# A nanobody against a TetR family protein from Yinghuangia

The target is a TetR family transcriptional regulator C-terminal domain-containing protein from Yinghuangia.

Target sequence, possibly one domain of the protein: MLSHDRARRGPADPQRRERVIAATEEVLLAHGLEGLTHRAVAKQADVPLGSTTYYFATLGDLRHAALQRVVRRYVGWMHGWAEELGRPSPEELATALTDLIVMAHRDHRHQVVVDFELSVAAMRHPELRELATVYTTATVAMLSRMTSPATALALTAAMDGLSMLGLVSPEPLAPEQIRGAFLAILRADAAAGTGDQ

Starting nanobody, numbered sequentially along the chain: QVQLVESGGGLVQAGGSLRLSCAASGFIDNIVEAGWYRQAPGKEREFVAAIFVEVDVTYYADSVKGRFTISRDNAKNTVYLQMNSLKPEDTAVYYCAVYRREGILSPDLYAYWGQGTQVTVSS

Structure prediction before any mutation:
């Protein structure tokens, strides 16, 4: 009874903060950035509106927290993927990158759409820029362990471009087309590294 | 089973500086992100600063940008928060947190928290 009175201003529920962040991601998935409001998030999380404004005073705060959660998940997953891959041959790397795109579009399509939507938003909302660049920086860093930094950047750009093309195309891109694009980049790197004559 | 121990808190005058340390031990492989959070009396825990360990990319709450710097020392498995130009509103218990990947291929990240260290900034 006594400790309950100390918490009456608002719930000191760490899980509630996380539920509000998760609900923000769900609102973004369903309605995009334009549908994001404290009211929509509170409804999605099944919490009072005051709970969302208590934890996150502005929509900017909500977007930052949701983006941080998304980026954290991506970096962790890419790190695990890169560790399992080790030091692949160019052919192995091309296949692994292709499999990433195919799996993401098959199993996580809505998340891929949200990721692009947040990247576009960062172009117009400077407060999102630091977190949005982590996607690119992490991917380039991981691929730089497997190839040169310049090639890693080219592969990262190709991943984004091929993913976007697949999302807007009426038919999925054939895995062989995706793999061929990565191989073209990787074979150019290998040729540069073996330019001894 | 990560153990986190914060240190470096204390009482400081407004405008002063403190450096917090967070030493990690136990299963410290696969840490994706380390960060600092704070909790002022009557408020929920709020984000202060984070570093994405594998890429050394940092991110800060707007209220501390330009005044606080997060850094790490891999050899000591320690994360630091250098706090400059401290203000009374920075008074809080500061918690270290890490987000660790459960396994090499697991998509799940688990948060581990320290016990906290008190920072008090007097005017």
């Amino acid at each position: 009874m006594l400790s309950h009175d100390r918490a009456r201003r608002g719930p000191a529920d760490p899980q509630r903060r996380e539920r509000v962040i998760a609900a923000t991601e769900e609102v973004l998935l369903a309605h995009g950035l334009e549908g994001l409001t404290h009211r929509a998030v509170a409804k999605q999380a099944d919490v009072p509106l005051g709970s969302t404004t208590y934890y996150f005073a502005t929509l900017g705060d909500l977007r930052h927290a949701a983006l941080q959660r998304v980026v954290r998940r991506y970096v962790g997953w890419m790190h695990g993927w890169a560790e399992e891959l080790g030091r692949p041959s160019p052919e192995e790397l091309a296949t692994a990158l292709t499999d990433l795109i195919v799996m993401a579009h098959r199993d996580h399509r809505h998340q891929v759409v949200v990721d692009f939507e947040l990247s576009v938003a960062a172009m117009r909302h400077p407060e999102l820029r630091e977190l949005a660049t982590v996607y690119t920086t992490a991917t380039v860093a991981m691929l730089s362990r497997m190839t040169s930094p310049a090639t890693a950047l080219a592969l990262t750009a190709a991943m984004d471009g091929l993913s976007m093309l697949g999302l807007v195309s009426p038919e999925p891109l054939a895995p062989e087309q995706i793999r061929g694009a990565f191989l073209a980049i990787l074979r150019a790197d290998a040729a540069a590294g073996t330019g001894d004559q | 089973q990560v153990q986190l121990v914060e240190s470096g808190g204390g009482l400081v005058q407004a405008g002063g500086s403190l450096r917090l340390s967070c030493a990690a031990s136990g299963f410290i492989d696969n840490i994706v992100e380390a960060g600092w959070y704070r909790q002022a009396p009557g408020k929920e825990r709020e984000f202060v600063a984070a570093i994405f360990v594998e890429v050394d990319v940092t991110y800060y709450a707007d209220s501390v940008k330009g005044r606080f710097t997060i850094s790490r020392d891999n050899a000591k498995n320690t994360v630091y928060l250098q706090m400059n130009s401290l203000k009374p509103e920075d008074t809080a218990v500061y918690y270290c947190a890490v987000y660790r990947r459960e396994g090499i291929l697991s998509p799940d990240l688990y948060a581990y928290w320290g016990q906290g260290t008190q920072v008090t900034v007097s005017s």

Nothing here has been measured: the structures and all effects on binding are computational predictions.

## Positions 54 and 58 of CDR2

Trial 1 makes the mutation E54F in the binder's CDR2, and predicted binding is stronger. The glutamate had a hydrogen bond to target H79 and a salt bridge to target R145. Phenylalanine gives up both, but still lies against H79 and reaches R145 through a backbone hydrogen bond, while binder Y59 gains contact with target H64. An aromatic ring may suit the histidine's flat face, and it sheds water more cheaply than a carboxylate does. This variant becomes the working design.

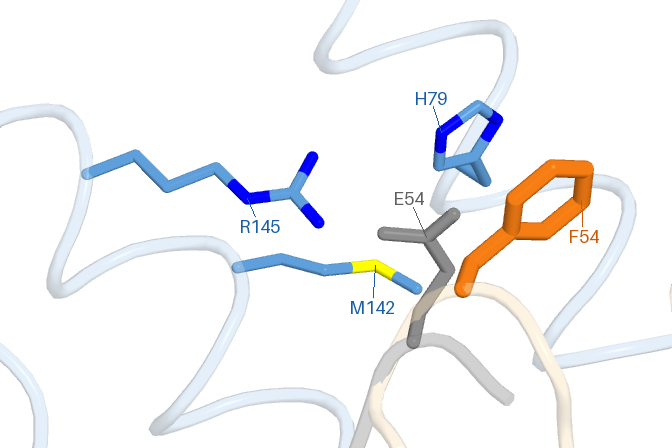
E54F beside target H79, M142 and R145, with the old side chain in gray, the new one in orange and target residues in blue. Here and below, any dashes link polar atoms that lie close in one sampled model; only those that persist from model to model count as bonds in the text.

Trial 2 adds T58P, also in CDR2, and predicted affinity rises. The threonine had no lasting contact with the target, and the proline only grazes target E130 and V134. Elsewhere, binder Y37 gains a hydrogen bond to target R72, and binder Y59 gains target V134 while leaving H64. Binder E33 loses its hydrogen bond to target Q68. Since proline restricts the backbone, the benefit may come from how it positions its neighbors. P58 joins F54 in the working design.

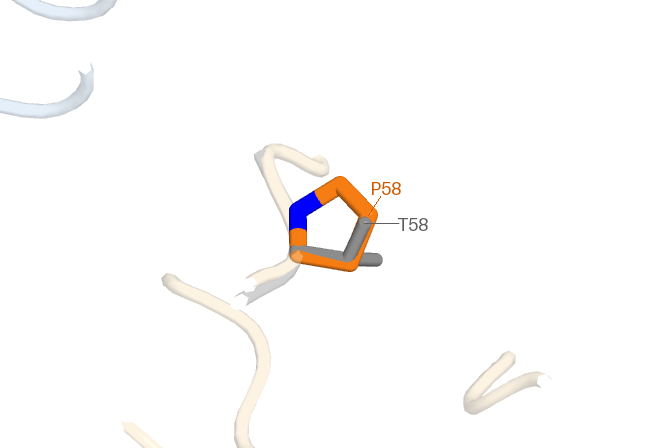
T58P, with no target residue near enough to be drawn.

## The CDR3 edge and the CDR2 strand

In trial 3, the CDR3 mutation I104F leaves predicted binding essentially unchanged. The isoleucine rests against target G80, and the larger ring extends that contact to target E84. A glycine and a charged side chain probably offer little nonpolar surface to bury. The working design keeps I104.

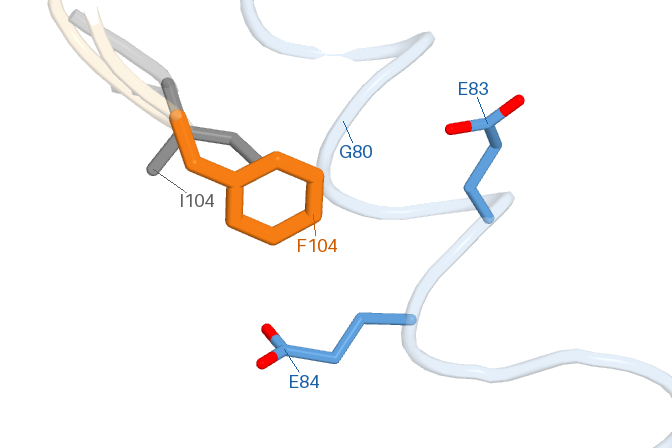
I104F with target G80, E83 and E84.

Trial 4 combines V57Y and Y59N in CDR2, and the pair underperforms the working design in silico. V57 sat against target V134 and T137, whereas the tyrosine meets E130, T133 and V134. Y59 had hydrogen-bonded to target Q68 and spanned Q68, E130, L131 and V134. The shorter asparagine retains only E130 and forms a hydrogen bond to target H64.

The binder also moves on the target, and its Y37 loses hydrogen bonds to Q68 and R72. Losing the broad ring at 59 is a plausible cause, but this trial cannot separate the two mutations. Neither is kept.

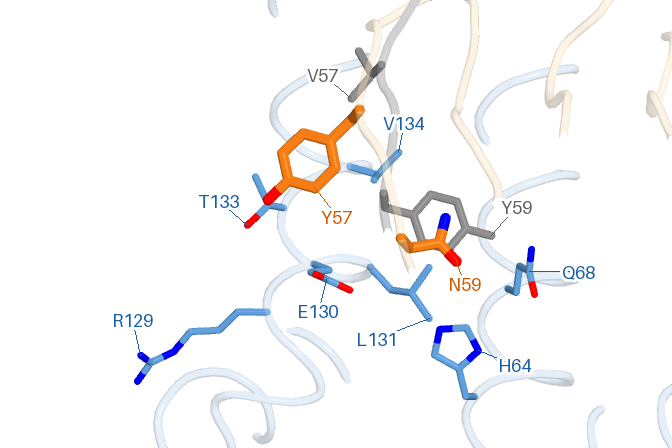
V57Y and Y59N among target H64, Q68, R129, E130, L131, T133 and V134.

With I104K in trial 5, predicted affinity holds level. The lysine trades the isoleucine's contact with target G80 for a salt bridge with target E84. An ion pair at the edge of an interface competes with water, which may explain why it brings no clear gain. The working design is unchanged.

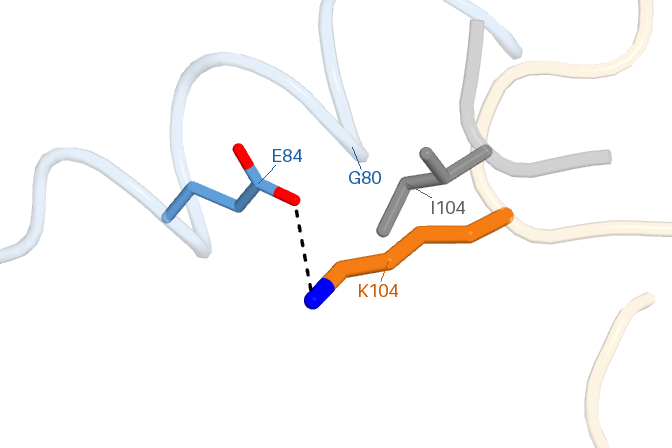
I104K near target G80 and E84.

Trial 6 introduces D108N and A111D in CDR3, and the variant performs about as well as the working design in silico. Neither aspartate nor asparagine at 108 engages the target consistently. At 111, an alanine touching target E18 becomes an aspartate that brings a second negative charge near it. Some repulsion would be expected, and the contacts do not explain why no penalty appears. Both mutations are set aside.

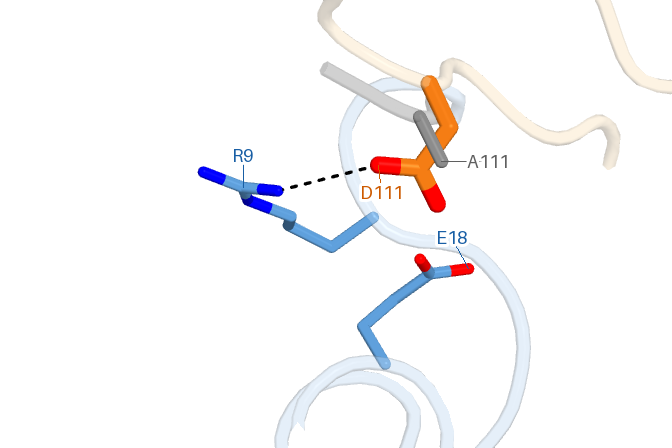
A111D with target R9 and E18.

P107L, the CDR3 mutation of trial 7, makes no appreciable difference to predicted binding. The proline leans on target R73, and leucine reaches both R73 and W77. The added nonpolar contact may be too peripheral to matter, or may be offset by a more flexible loop. P107 stays.

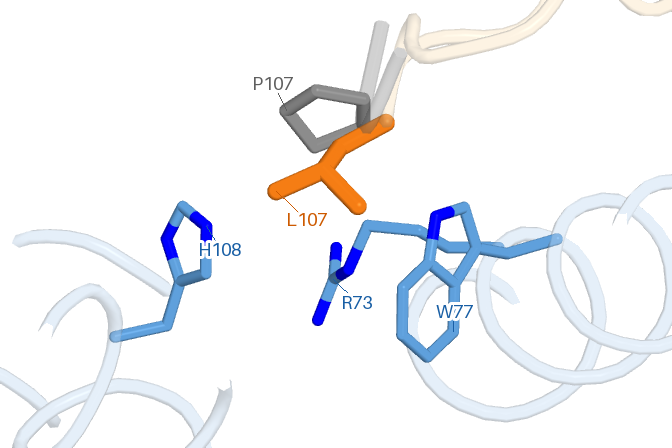
P107L with target R73, W77 and H108.

## The aromatic side chains of CDR2

Trial 8 tests Y59Q alone, and predicted affinity falls. Of the tyrosine's contacts with target Q68, E130, L131 and V134, glutamine preserves only L131, and the hydrogen bond from this position to Q68 disappears. The binder settles differently, again losing the hydrogen bonds of its Y37 and the contact between its V55 and target A141.

Glutamine can form hydrogen bonds, but it apparently cannot replace a rigid ring that bridges two helical stretches of the target. The working design retains Y59.

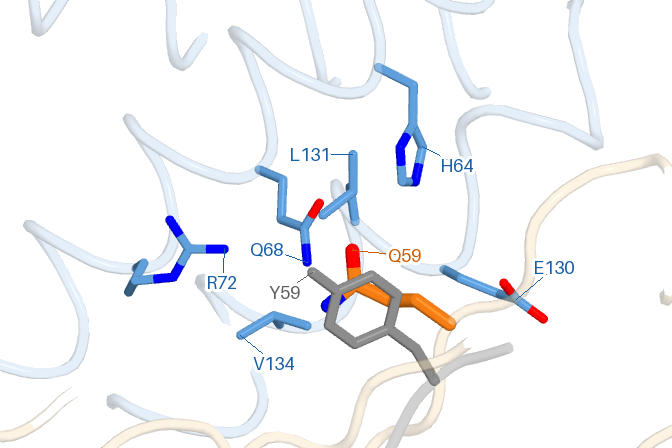
Y59Q with target H64, Q68, R72, E130, L131 and V134.

Trial 9 makes F52K, which is predicted to weaken binding sharply. The phenylalanine lies on a largely hydrophobic patch formed by target V71, R72, V75 and V134. The lysine variant cannot be placed reliably on the target, so its contacts are unknown. A likely difficulty is burying a positive charge among valines and next to an arginine. The mutation is discarded.

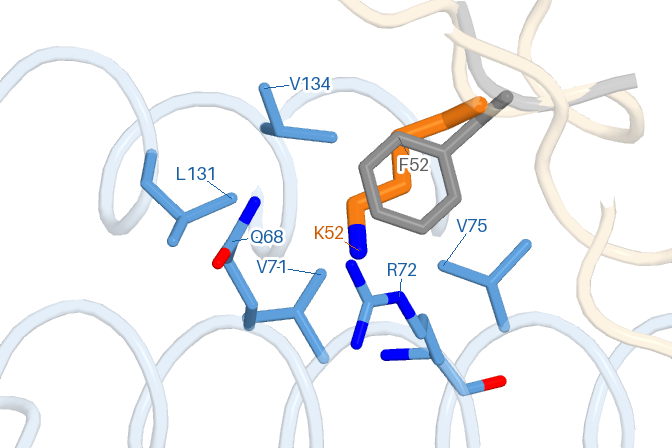
F52K laid onto the earlier design's pose, with target Q68, V71, R72, V75, L131 and V134.

Trial 10 pairs F52L with F54E, and predicted binding stays about the same. Leucine touches only V71 of the four target residues that the phenylalanine covered. The restored glutamate lies against target H79, without the hydrogen bond or salt bridge it had at the start. Binder V55 gains target V75 and loses A141, while binder V32 leaves V75.

Position 52 therefore seems to accept a smaller side chain that is still nonpolar. Given trial 1, leucine might be offsetting a cost of the glutamate, or the advantage of F54 might depend on its surroundings. The working design keeps both phenylalanines.

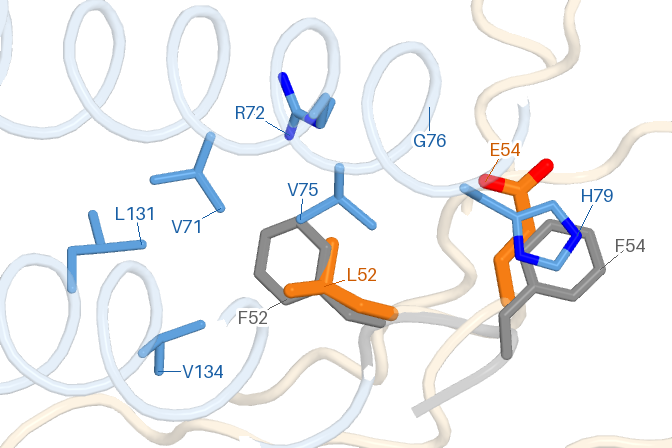
F52L and F54E with target V71, R72, V75, G76, H79, L131 and V134.

Trial 11 removes a side chain with Y59G, and predicted binding is much weaker. Glycine only brushes target E130, giving up the tyrosine's hydrogen bond to Q68 and its contacts with L131 and V134. Binder Y37 loses its own bond to Q68, and binder V55 slips from target A141 and M142 to T137.

The larger loss than with glutamine suggests that filling this space matters, although glycine may also loosen the backbone. Y59 remains in place.

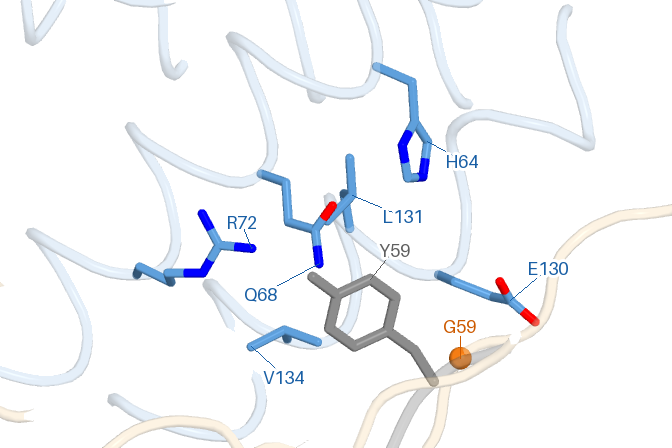
Y59G with target H64, Q68, R72, E130, L131 and V134.

## CDR3 and CDR2 along the target helices

In trial 12, Y99K and I104R together in CDR3 cause a steep fall in predicted affinity. In the working design, Y99 hydrogen-bonds to target E18 and lies against both E18 and R72, while I104 touches target G80. The variant yields no dependable model of the complex.

Because position 104 tolerated lysine, suspicion falls on Y99K, which removes a ring and puts a positive charge near R72. Neither mutation is tested alone, so this remains an inference, and neither is carried forward.

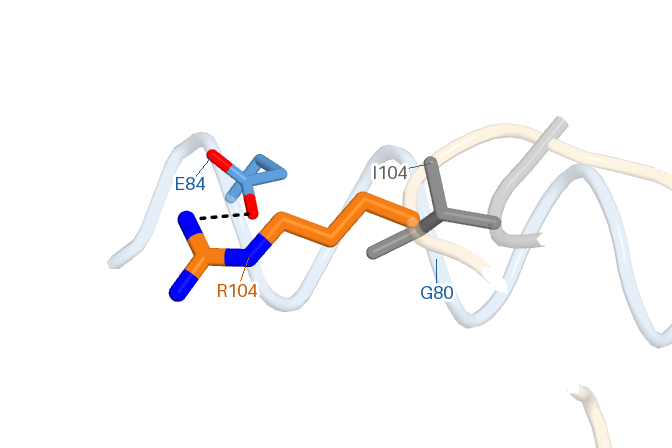
I104R with target G80 and E84.

V57P, in trial 13, underperforms the working design in silico by a wide margin. The valine's contacts with target V134 and T137 give way to a faint touch on T133. Binder V55 loses target A141 and M142, and binder E33 no longer lies against target R72. A few new contacts, including binder F54 with target V75, evidently do not compensate.

Proline lacks a backbone amide hydrogen, and a second one directly before P58 may distort this stretch of CDR2. The working design keeps V57.

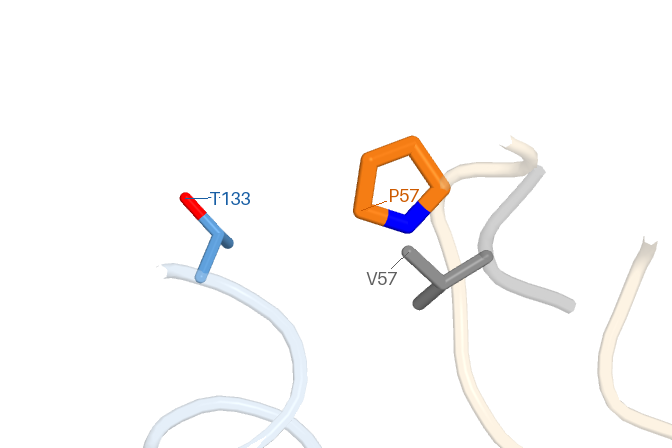
V57P near target T133, with the old binder laid onto the new pose.

Trial 14 shortens a CDR3 side chain with I104A, and predicted affinity scarcely moves. Alanine loses the contact with target G80 and finds no other stable partner. With aromatic, positively charged and small replacements all about neutral on their own, position 104 appears to contribute little. The isoleucine is retained.

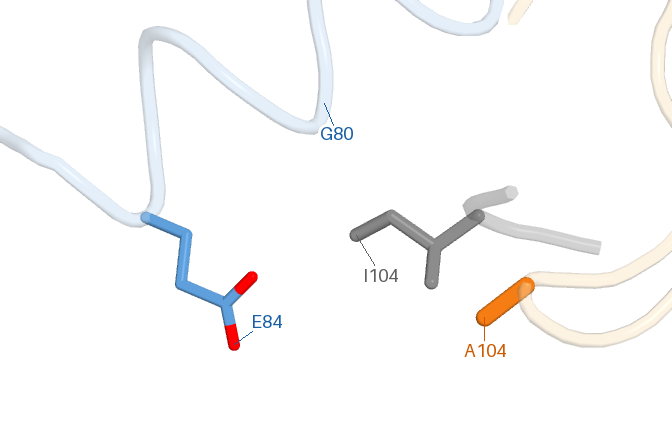
I104A with target G80 and E84.

Trial 15 combines F52L in CDR2 with L105G in CDR3, and the pair is predicted to strengthen binding. L52 touches target V71 and V75, giving up the phenylalanine's contacts with R72 and V134. L105 had only skimmed target W77 and W81, and glycine makes no persistent contact. Binder F54 now extends onto target V75 and G76, and binder P107 gains a backbone hydrogen bond to target R73, although binder Y37 loses its bond to Q68.

A smaller residue at 52 may let F54 settle closer, and glycine may let CDR3 adjust. Neither mutation is tested alone, so the credit belongs to the pair, and both enter the working design.

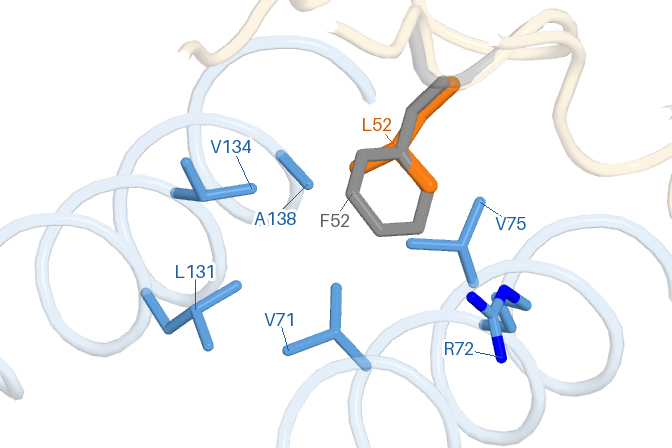
F52L with target V71, R72, V75, L131, V134 and A138.

## The interface as a whole

The best design overall carries F52L, F54, written relative to the start as E54F, T58P and L105G. Its predicted binding is far stronger than that of the starting nanobody, and its interface is modelled with confidence.

Final sequence: QVQLVESGGGLVQAGGSLRLSCAASGFIDNIVEAGWYRQAPGKEREFVAAILVFVDVPYYADSVKGRFTISRDNAKNTVYLQMNSLKPEDTAVYYCAVYRREGIGSPDLYAYWGQGTQVTVSS

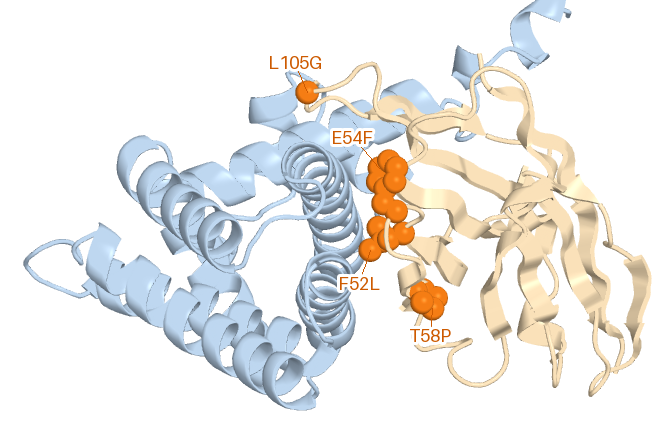
The whole final complex, with the target in pale blue, the binder in pale orange and side chains that differ from the start as orange spheres.

The predictions favor a binder whose CDR2 lays nonpolar and aromatic side chains across the target's helices. Position 52 suits a hydrophobic residue against target V71 and V75, and phenylalanine at 54 suits the surface at V75, G76 and H79. Valines at 55 and 57 cover the target stretch from T137 to M142, and proline is favored at 58. Position 59 prefers tyrosine, whose ring reaches target L131 and V134 while the residue hydrogen-bonds to Q68.

Around this core, the model retains salt bridges from binder E33 to target R72 and from binder K65 to target E130, though no trial mutates either. Binder Y99, between target E18 and R72, is probably worth keeping. Extra contacts from CDR3 positions 104 and 107 bring no predicted gain. The predictions argue against a positive charge at 52, a proline at 57 and smaller substitutes for the tyrosine at 59.